Q: Which surface of the bacterial small ribosomal subunit protein bS6 does this 64-residue minibinder cover?

The target sequence is: MLREYEFTFVTKADLPDADKTKVLSGYEEILARNGGEILKKSDWGTKKLAYPIKKNFRGHYAFYDLTASPDSIAECERLLRIDENVLRYLVVKIDEDVNVEERRAELAKLDAQQSEEK

The starting binder is: QEVHFAVGPHTSAGAVFTRGFLEGQIRTVEDLEQVYNRNPRFKEDKRDRNAFETFKRIIREKNQ

Backbone model:
């Protein structure tokens, strides 16, 4: 039912932080339906784009590791296609059959190991 | 000339591929394969292997 995805949003770089947060939280709420959960959220900041999109040469990258139902992913994709504030998005399925508790524990273990690996 | 941004020991393959693809350093399946093969730890994790397979499909669909 739930699958694990890496979901990337590229929003207009000139959006005020409050508007960017509002846009992203809207998609987060859809992804949380049917038992979805954000496992990790990474703000990659403003970066240049490979090519201009809607006259934008830069975008703000937000990267998520999450669990979600395929239906919630499809709903997000439908809305993203028409959202003027989102320049690009990318959805990468990385696991078909996720146990959220095991995955959460695994990620916590990796965070603890970072200091030992330097 | 390949992907040159920093890759930490815990950075997922999907994160590396996504950044490289969206920034323009990974444009073809061959580019993707080079990054994947240069990071042997990606081959040891199921999710990293799945990210590689999914990205091959993404690139192929974008190209035709």
């Amino acid at each position: 039912m739930l699958r694990e995805y890496e979901f990337t949003f590229v929003t207009k770089a000139d959006l005020p932080d409050a508007d960017k947060t509002k846009v992203l939280s809207g998609y987060e709420e859809i992804l949380a339906r049917n038992g979805g959960e954000i496992l990790k959220k990474s703000d990659w900041g403003t970066k240049k784009l490979a090519y201009p999109i809607k006259k934008n040469f830069r975008g703000h990258y937000a990267f998520y590791d999450l669990t979600a139902s395929p239906d919630s992913i499809a709903e997000c994709e439908r809305l993203l296609r028409i959202d003027e504030n989102v320049l690009r998005y990318l959805v990468v399925k990385i696991d078909e059959d996720v146990n959220v508790e095991e995955r959460r524990a695994e990620l916590a273990k990796l965070d603890a190991q970072q200091s030992e690996e330097k | 000339q390949e992907v040159h941004f920093a890759v930490g020991p815990h950075t997922s393959a999907g994160a590396v591929f996504t950044r490289g693809f969206l920034e323009g350093q990974i444009r073809t399946v061959e580019d993707l394969e080079q990054v994947y093969n240069r990071n042997p730890r990606f081959k040891e994790d199921k999710r990293d292997r799945n990210a590689f397979e999914t990205f091959k499909r993404i690139i192929r669909e974008k190209n035709q």

A: It covers the face of a β-sheet, an adjoining loop and part of a helical stretch. The binder's first helix lies across target Trp44, Tyr61, Phe63 and Leu90, while its fourth follows the target strand from Leu90 to Asp95. All structures and binding effects here are computed predictions rather than measurements. Each round is compared with the incumbent, the best design so far.

Q: What does Phe55→Arg do in the binder's fourth helix?

A: Predicted affinity decreases sharply. Phenylalanine rests against target Leu90 and Val92, and arginine trades those contacts for a salt bridge with target Glu6. The charge pair probably cannot repay the lost hydrophobic contact, and the starting design stays.

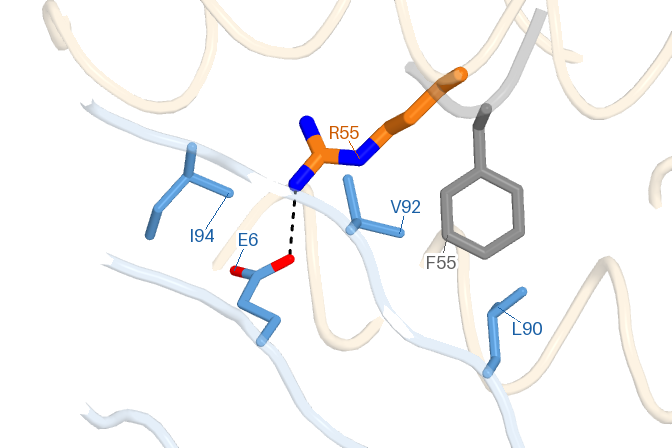
Phe55→Arg near target Glu6, Leu90 and Val92, with the old side chain gray, the new one orange and target residues blue. The close-ups each come from a single predicted structure, whose polar contacts are dashed; the text goes by what most predictions agree on, which may be fewer bonds.

Q: And Thr54→Asp, next door?

A: It comes out ahead in the prediction and becomes the incumbent. Both residues hydrogen-bond to the backbone of target Lys93, though aspartate gives up threonine's contact with target Val92. A carboxylate may make the better hydrogen bond, but the contacts alone don't explain the gain.

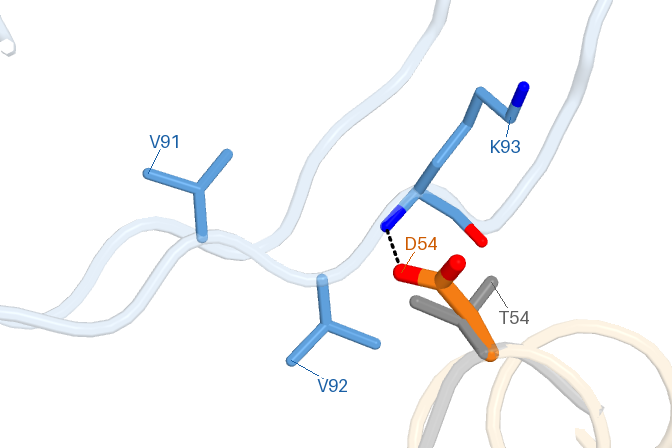
Thr54→Asp beside target Val91, Val92 and Lys93.

Q: What about Arg19→Glu, Glu23→Leu and Arg47→Tyr together?

A: They are predicted to diminish binding greatly, and the binder has no reliable placement. In the incumbent, Arg19 lies against target Trp44 and Lys47, Glu23 meets that same lysine, and Arg47 forms salt bridges with target Asp95 and Glu106. Tyrosine cannot supply those bridges, but the blame can't be divided.

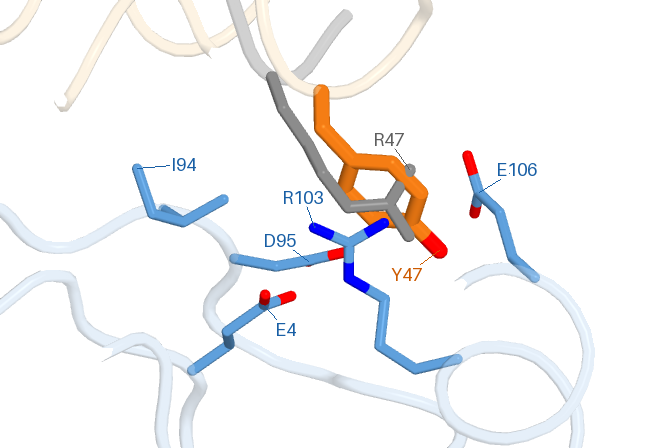
Arg47→Tyr among target Ile94, Asp95, Arg103 and Glu106.

Q: How does Ala51→Ile fare in the fourth helix?

A: It comes out far behind in the prediction. Alanine only grazes target Val92 and Ile94. Isoleucine presses against both, but binder Asn50 loses its packing against target Ile94. Perhaps the branched side chain needs more room than exists and displaces its neighbor.

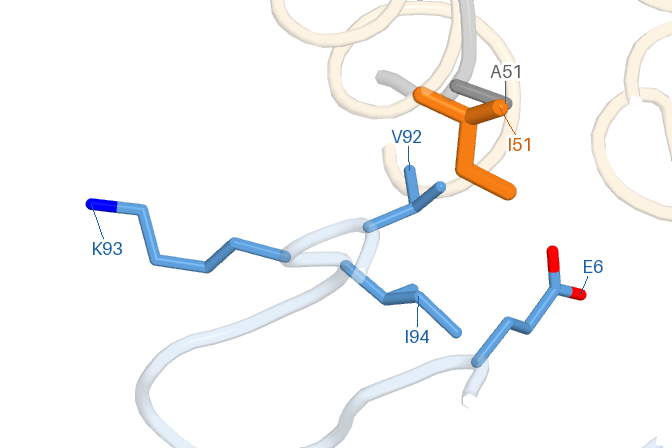
Ala51→Ile facing target Val92 and Ile94.

Q: What happens with Thr18→Gly, Leu22→Pro and Arg47→Phe?

A: Predicted affinity decreases steeply, leaving no trustworthy geometry. Binder Thr18 normally nestles among target Thr8, Trp44 and Leu90, and the backbone of binder Leu22 hydrogen-bonds to target Ala50 and Tyr61. Glycine and proline may unsettle the first helix, while phenylalanine removes the charge behind binder Arg47's salt bridges.

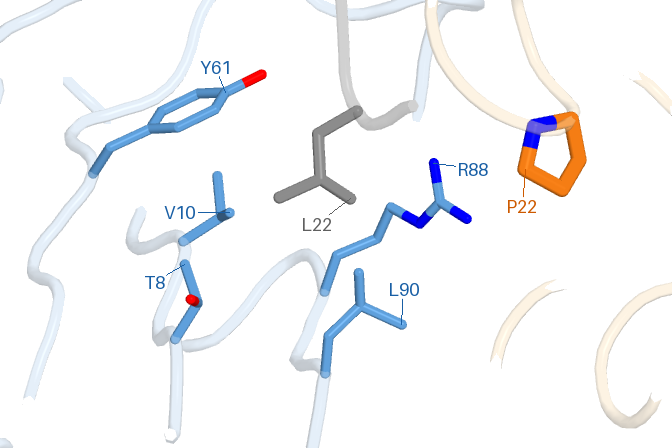
Leu22→Pro, laid onto the earlier design's pose, near target Tyr61, Arg88 and Leu90.

Q: And Ile58→Val?

A: Predicted binding is about the same, so isoleucine stays. Either residue only brushes target Leu90, Val91 and Val92 from the fourth helix, which may be why one carbon fewer matters little.

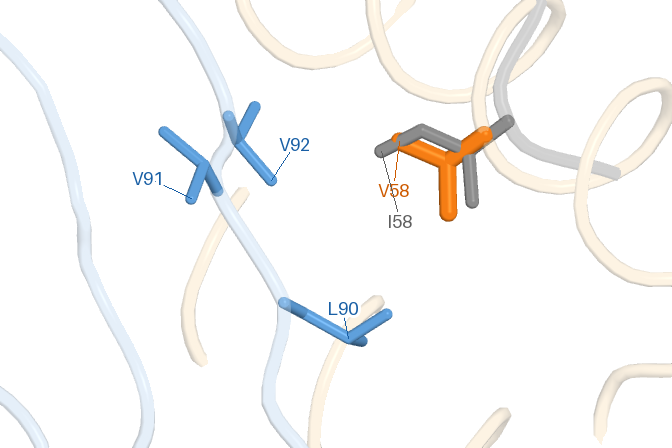
Ile58→Val beside target Leu90, Val91 and Val92.

Q: What does Arg47→Lys do?

A: It is predicted to destabilize the complex. Lysine keeps the contacts with target Ile94 and Arg103 and the bridge to Glu106, and it reaches target Glu4, but the bridge to Asp95 disappears. Arginine's broad guanidinium group seems better able to span several acids.

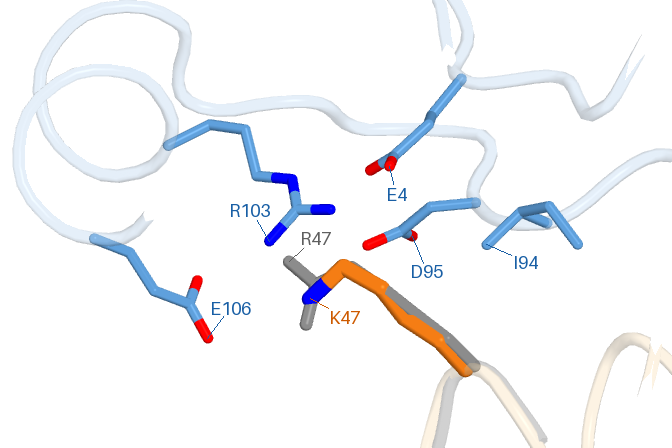
Arg47→Lys among target Glu4, Asp95 and Glu106.

Q: How about Ala15→Leu with Thr18→Gly, in the first helix?

A: The pair comes out behind in the prediction. Leucine meets target Trp44 and Phe63, just as alanine does. Glycine loses threonine's contacts with target Thr8 and Trp44 and scarcely reaches Leu90. That gap is a plausible cause, though neither substitution is isolated.

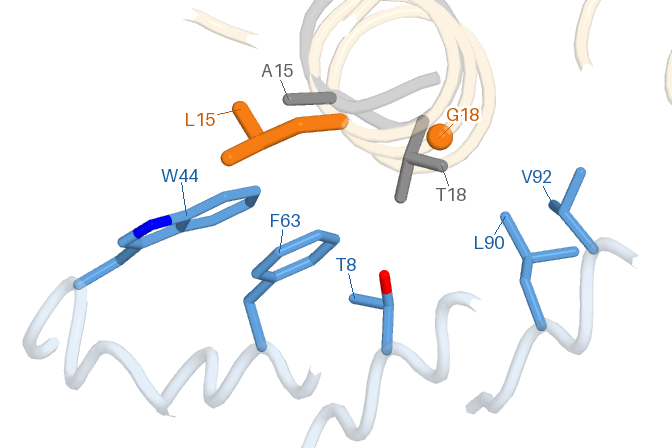
Ala15→Leu and Thr18→Gly near target Thr8, Trp44, Phe63 and Leu90.

Q: And Phe21→Tyr with Ala51→Arg?

A: Predicted affinity decreases. Either ring at binder position 21 leans on target Leu90. Arg51 gains a salt bridge with target Glu6 but approaches the like-charged target Arg103, and binder Ser12 loses its hydrogen bond to Glu6. Binder Leu22 also loses its backbone bond to target Ala50, so the new bridge may not cover the costs.

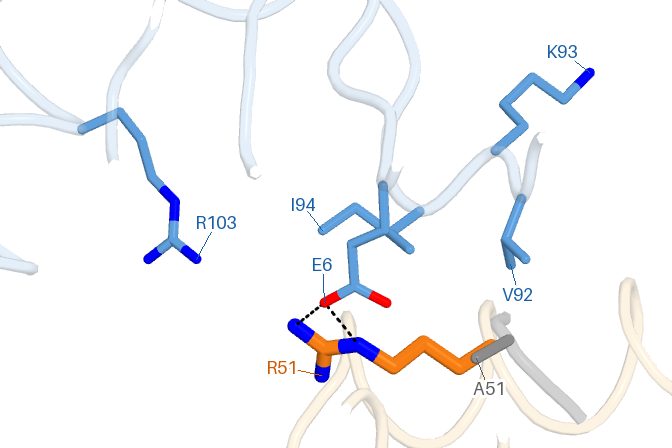
Ala51→Arg near target Glu6, Ile94 and Arg103.

Q: What comes of Glu23→Met, Lys46→Tyr and Ala51→Leu?

A: They are predicted to destabilize the complex severely, and the new contacts are uncertain. Tyrosine cannot keep binder Lys46's salt bridge with target Asp95. Leucine may crowd position 51, as isoleucine seems to, while methionine's effect beside target Lys47 is unknown.

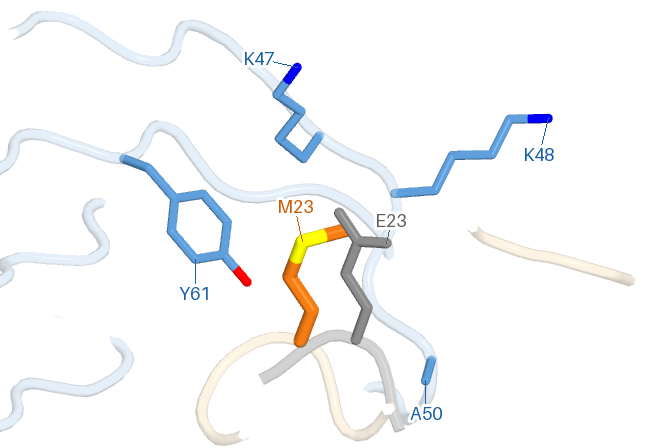
Glu23→Met near target Lys47, Lys48 and Tyr61.

Q: What about Leu22→Tyr, Asn50→Gln and Phe55→Tyr?

A: This round comes out far behind in the prediction, with no dependable binding arrangement. In the incumbent, Leu22 fits against target Tyr61, Arg88 and Leu90, Asn50 hydrogen-bonds to the backbone of target Ile94, and Phe55 covers target Leu90 and Val92. Each replacement is larger, so crowding is possible at any of them.

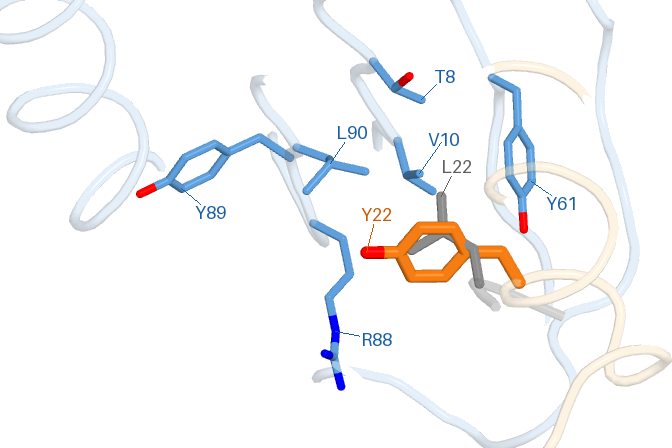
Leu22→Tyr among target Thr8, Tyr61, Arg88 and Leu90.

Q: And Ser12→Arg, Gly14→Lys and Arg19→Asp?

A: They are predicted to diminish binding drastically, and the binder's position is unresolved. Its loop residue Ser12 normally hydrogen-bonds to target Glu6, and its Gly14 just skims target Glu6 and Phe63. Long side chains may not fit there, while aspartate may be too short to replace Arg19 along target Trp44.

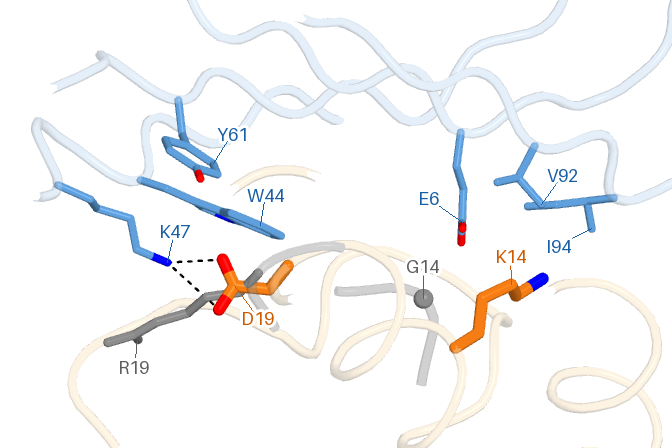
Arg19→Asp and Gly14→Lys near target Glu6, Trp44 and Lys47.

Q: What does Glu23→Leu do alone?

A: Predicted affinity is essentially unchanged, and the incumbent stays. Both side chains touch target Lys47, although binder Arg19 loses that contact and binder Leu22 its bond to target Ala50. This suggests that the earlier triple's decline owes more to the substitutions at Arg19 and Arg47.

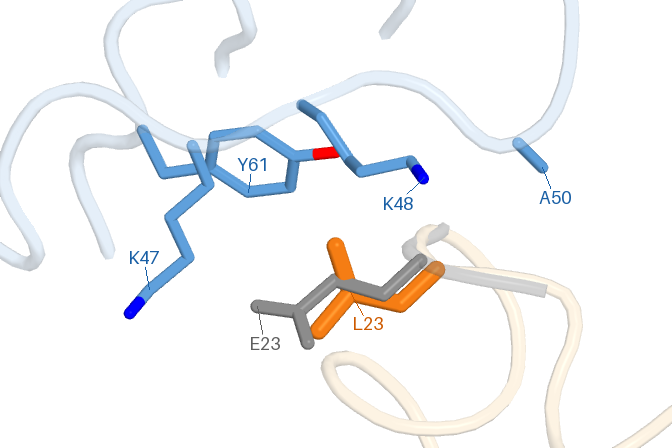
Glu23→Leu beside target Lys47, Ala50 and Tyr61.

Q: How do Phe5→Val, Thr18→Ser and Arg47→Lys fare?

A: They come out behind in the prediction. Binder position 5, in a loop, has no lasting target contact either way. Serine loses target Trp44 and only grazes Thr8, Leu90 and Val92, while the new lysine makes neither of arginine's salt bridges. Either loss could contribute.

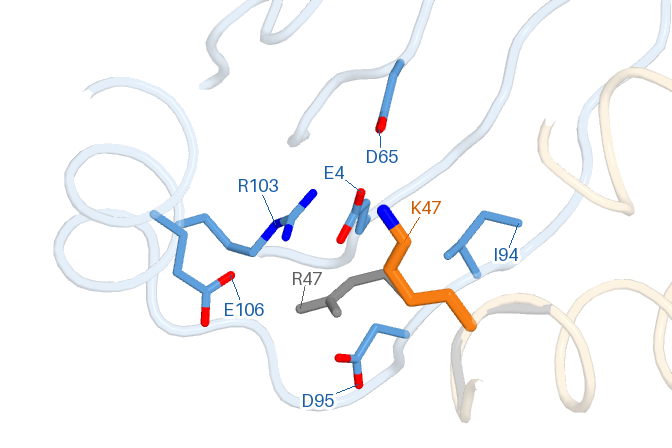
Arg47→Lys near target Ile94, Asp95, Arg103 and Glu106.

Q: And Glu23→Gln with Lys62→Ala?

A: The pair is predicted to boost binding, and both join Asp54 in the incumbent. Glutamine keeps the contact with target Lys47 and adds Lys48 and Tyr61. Binder position 62 has no persistent contact before or after, though its lysine lies near target Arg88 in the starting design. Broader packing or less repulsion could be responsible.

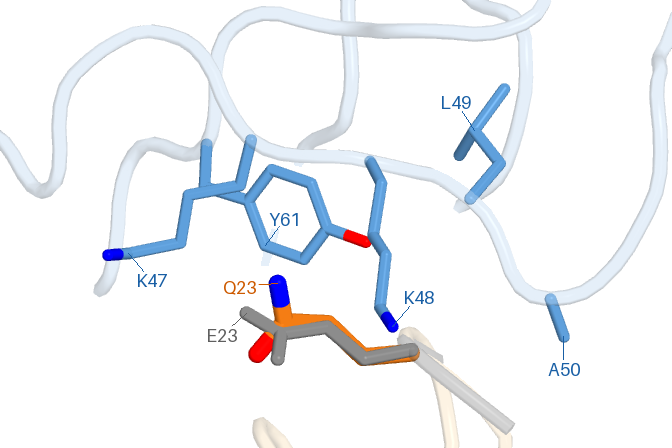
Glu23→Gln beside target Lys47, Lys48 and Tyr61.

Q: What happens with Ser12→Gly and Leu22→Tyr?

A: Predicted affinity decreases greatly, and no clear docking emerges. Glycine lacks the hydroxyl that serine offers target Glu6. Tyrosine may be too bulky for leucine's place among target Thr8, Tyr61 and Arg88. That fits its earlier appearance, though neither round isolates it.

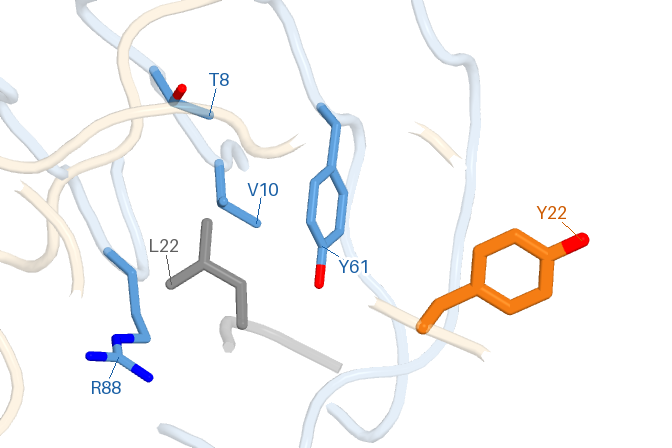
Leu22→Tyr, laid onto the earlier design's pose, near target Thr8, Tyr61 and Arg88.

Q: What about Glu30→Asp, in the second helix?

A: The prediction is roughly level, so glutamate stays. Neither residue keeps in touch with the target, and the charge is conserved.

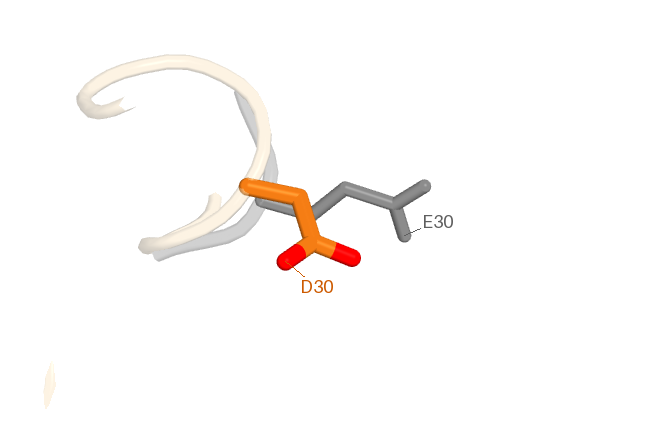
Glu30→Asp, with no target residue close enough to be drawn.

Q: And Phe5→Val, Thr11→Glu and Phe55→Met?

A: Together they are predicted to stabilize the complex, and all three are kept. Binder loop positions 5 and 11 make no sustained target contact before or after. Methionine retains target Leu90 but loses Val92, and binder Leu22 regains contact with Leu90. A flexible hydrophobic side chain may help the helices settle, but the contacts don't clearly explain the gain or assign the credit.

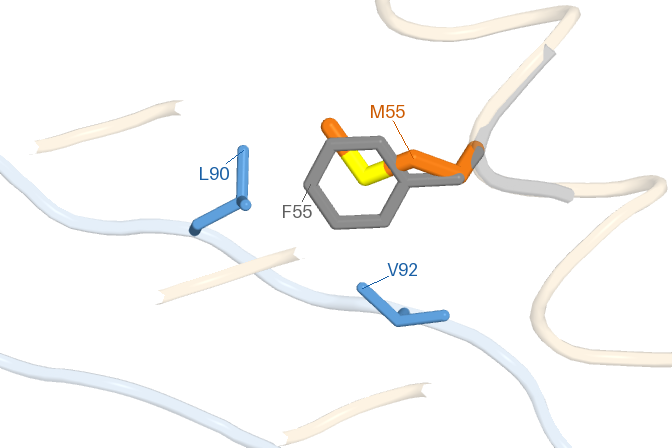
Phe55→Met beside target Leu90 and Val92.

Q: Which design ranks highest overall?

A: The one carrying Phe5→Val, Thr11→Glu, Glu23→Gln, Thr54→Asp, Phe55→Met and Lys62→Ala. It comes out far ahead of the start in the prediction, with a confidently modelled interface.

Its sequence is: QEVHVAVGPHESAGAVFTRGFLQGQIRTVEDLEQVYNRNPRFKEDKRDRNAFEDMKRIIREANQ

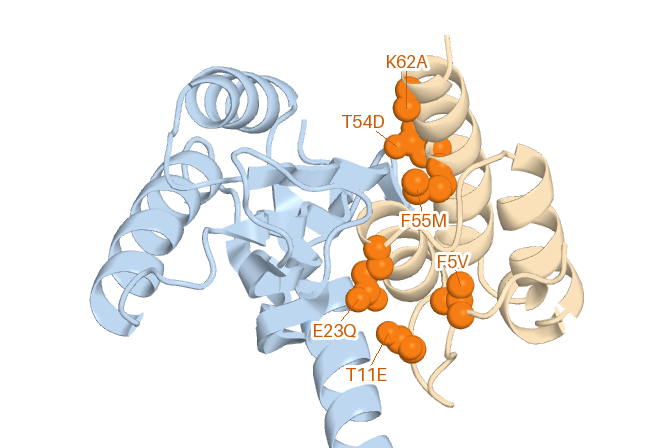
The whole final complex, with the target pale blue, the binder pale orange and side chains that differ from the start as orange spheres.

Q: So what does this target want from a binder?

A: The predictions favor a closely fitted hydrophobic center. In the binder's first helix, small Ala15, branched Thr18, long Arg19, aromatic Phe21 and aliphatic Leu22 cover the target surface around Trp44, Tyr61 and Leu90. Binder position 55 suits a nonpolar side chain, methionine or phenylalanine, and position 58 accepts isoleucine or valine.

Around that center, they favor specific polar partners: binder Arg47 for target Glu4, Asp95 and Glu106, and binder Asp54 for the backbone of target Lys93. Single substitutions support both choices. The best design also pairs its Ser12 with target Glu6, Lys46 with target Asp95, Asn50 with target Ile94, and Gln23 with target Lys47, Lys48 and Tyr61, though the evidence for these comes from combined substitutions.

The predictions argue against arginine at binder position 55 and bulk at 51, even when these add contacts. Less directly, they disfavor shrinking binder Thr18 or replacing Leu22 with proline or tyrosine.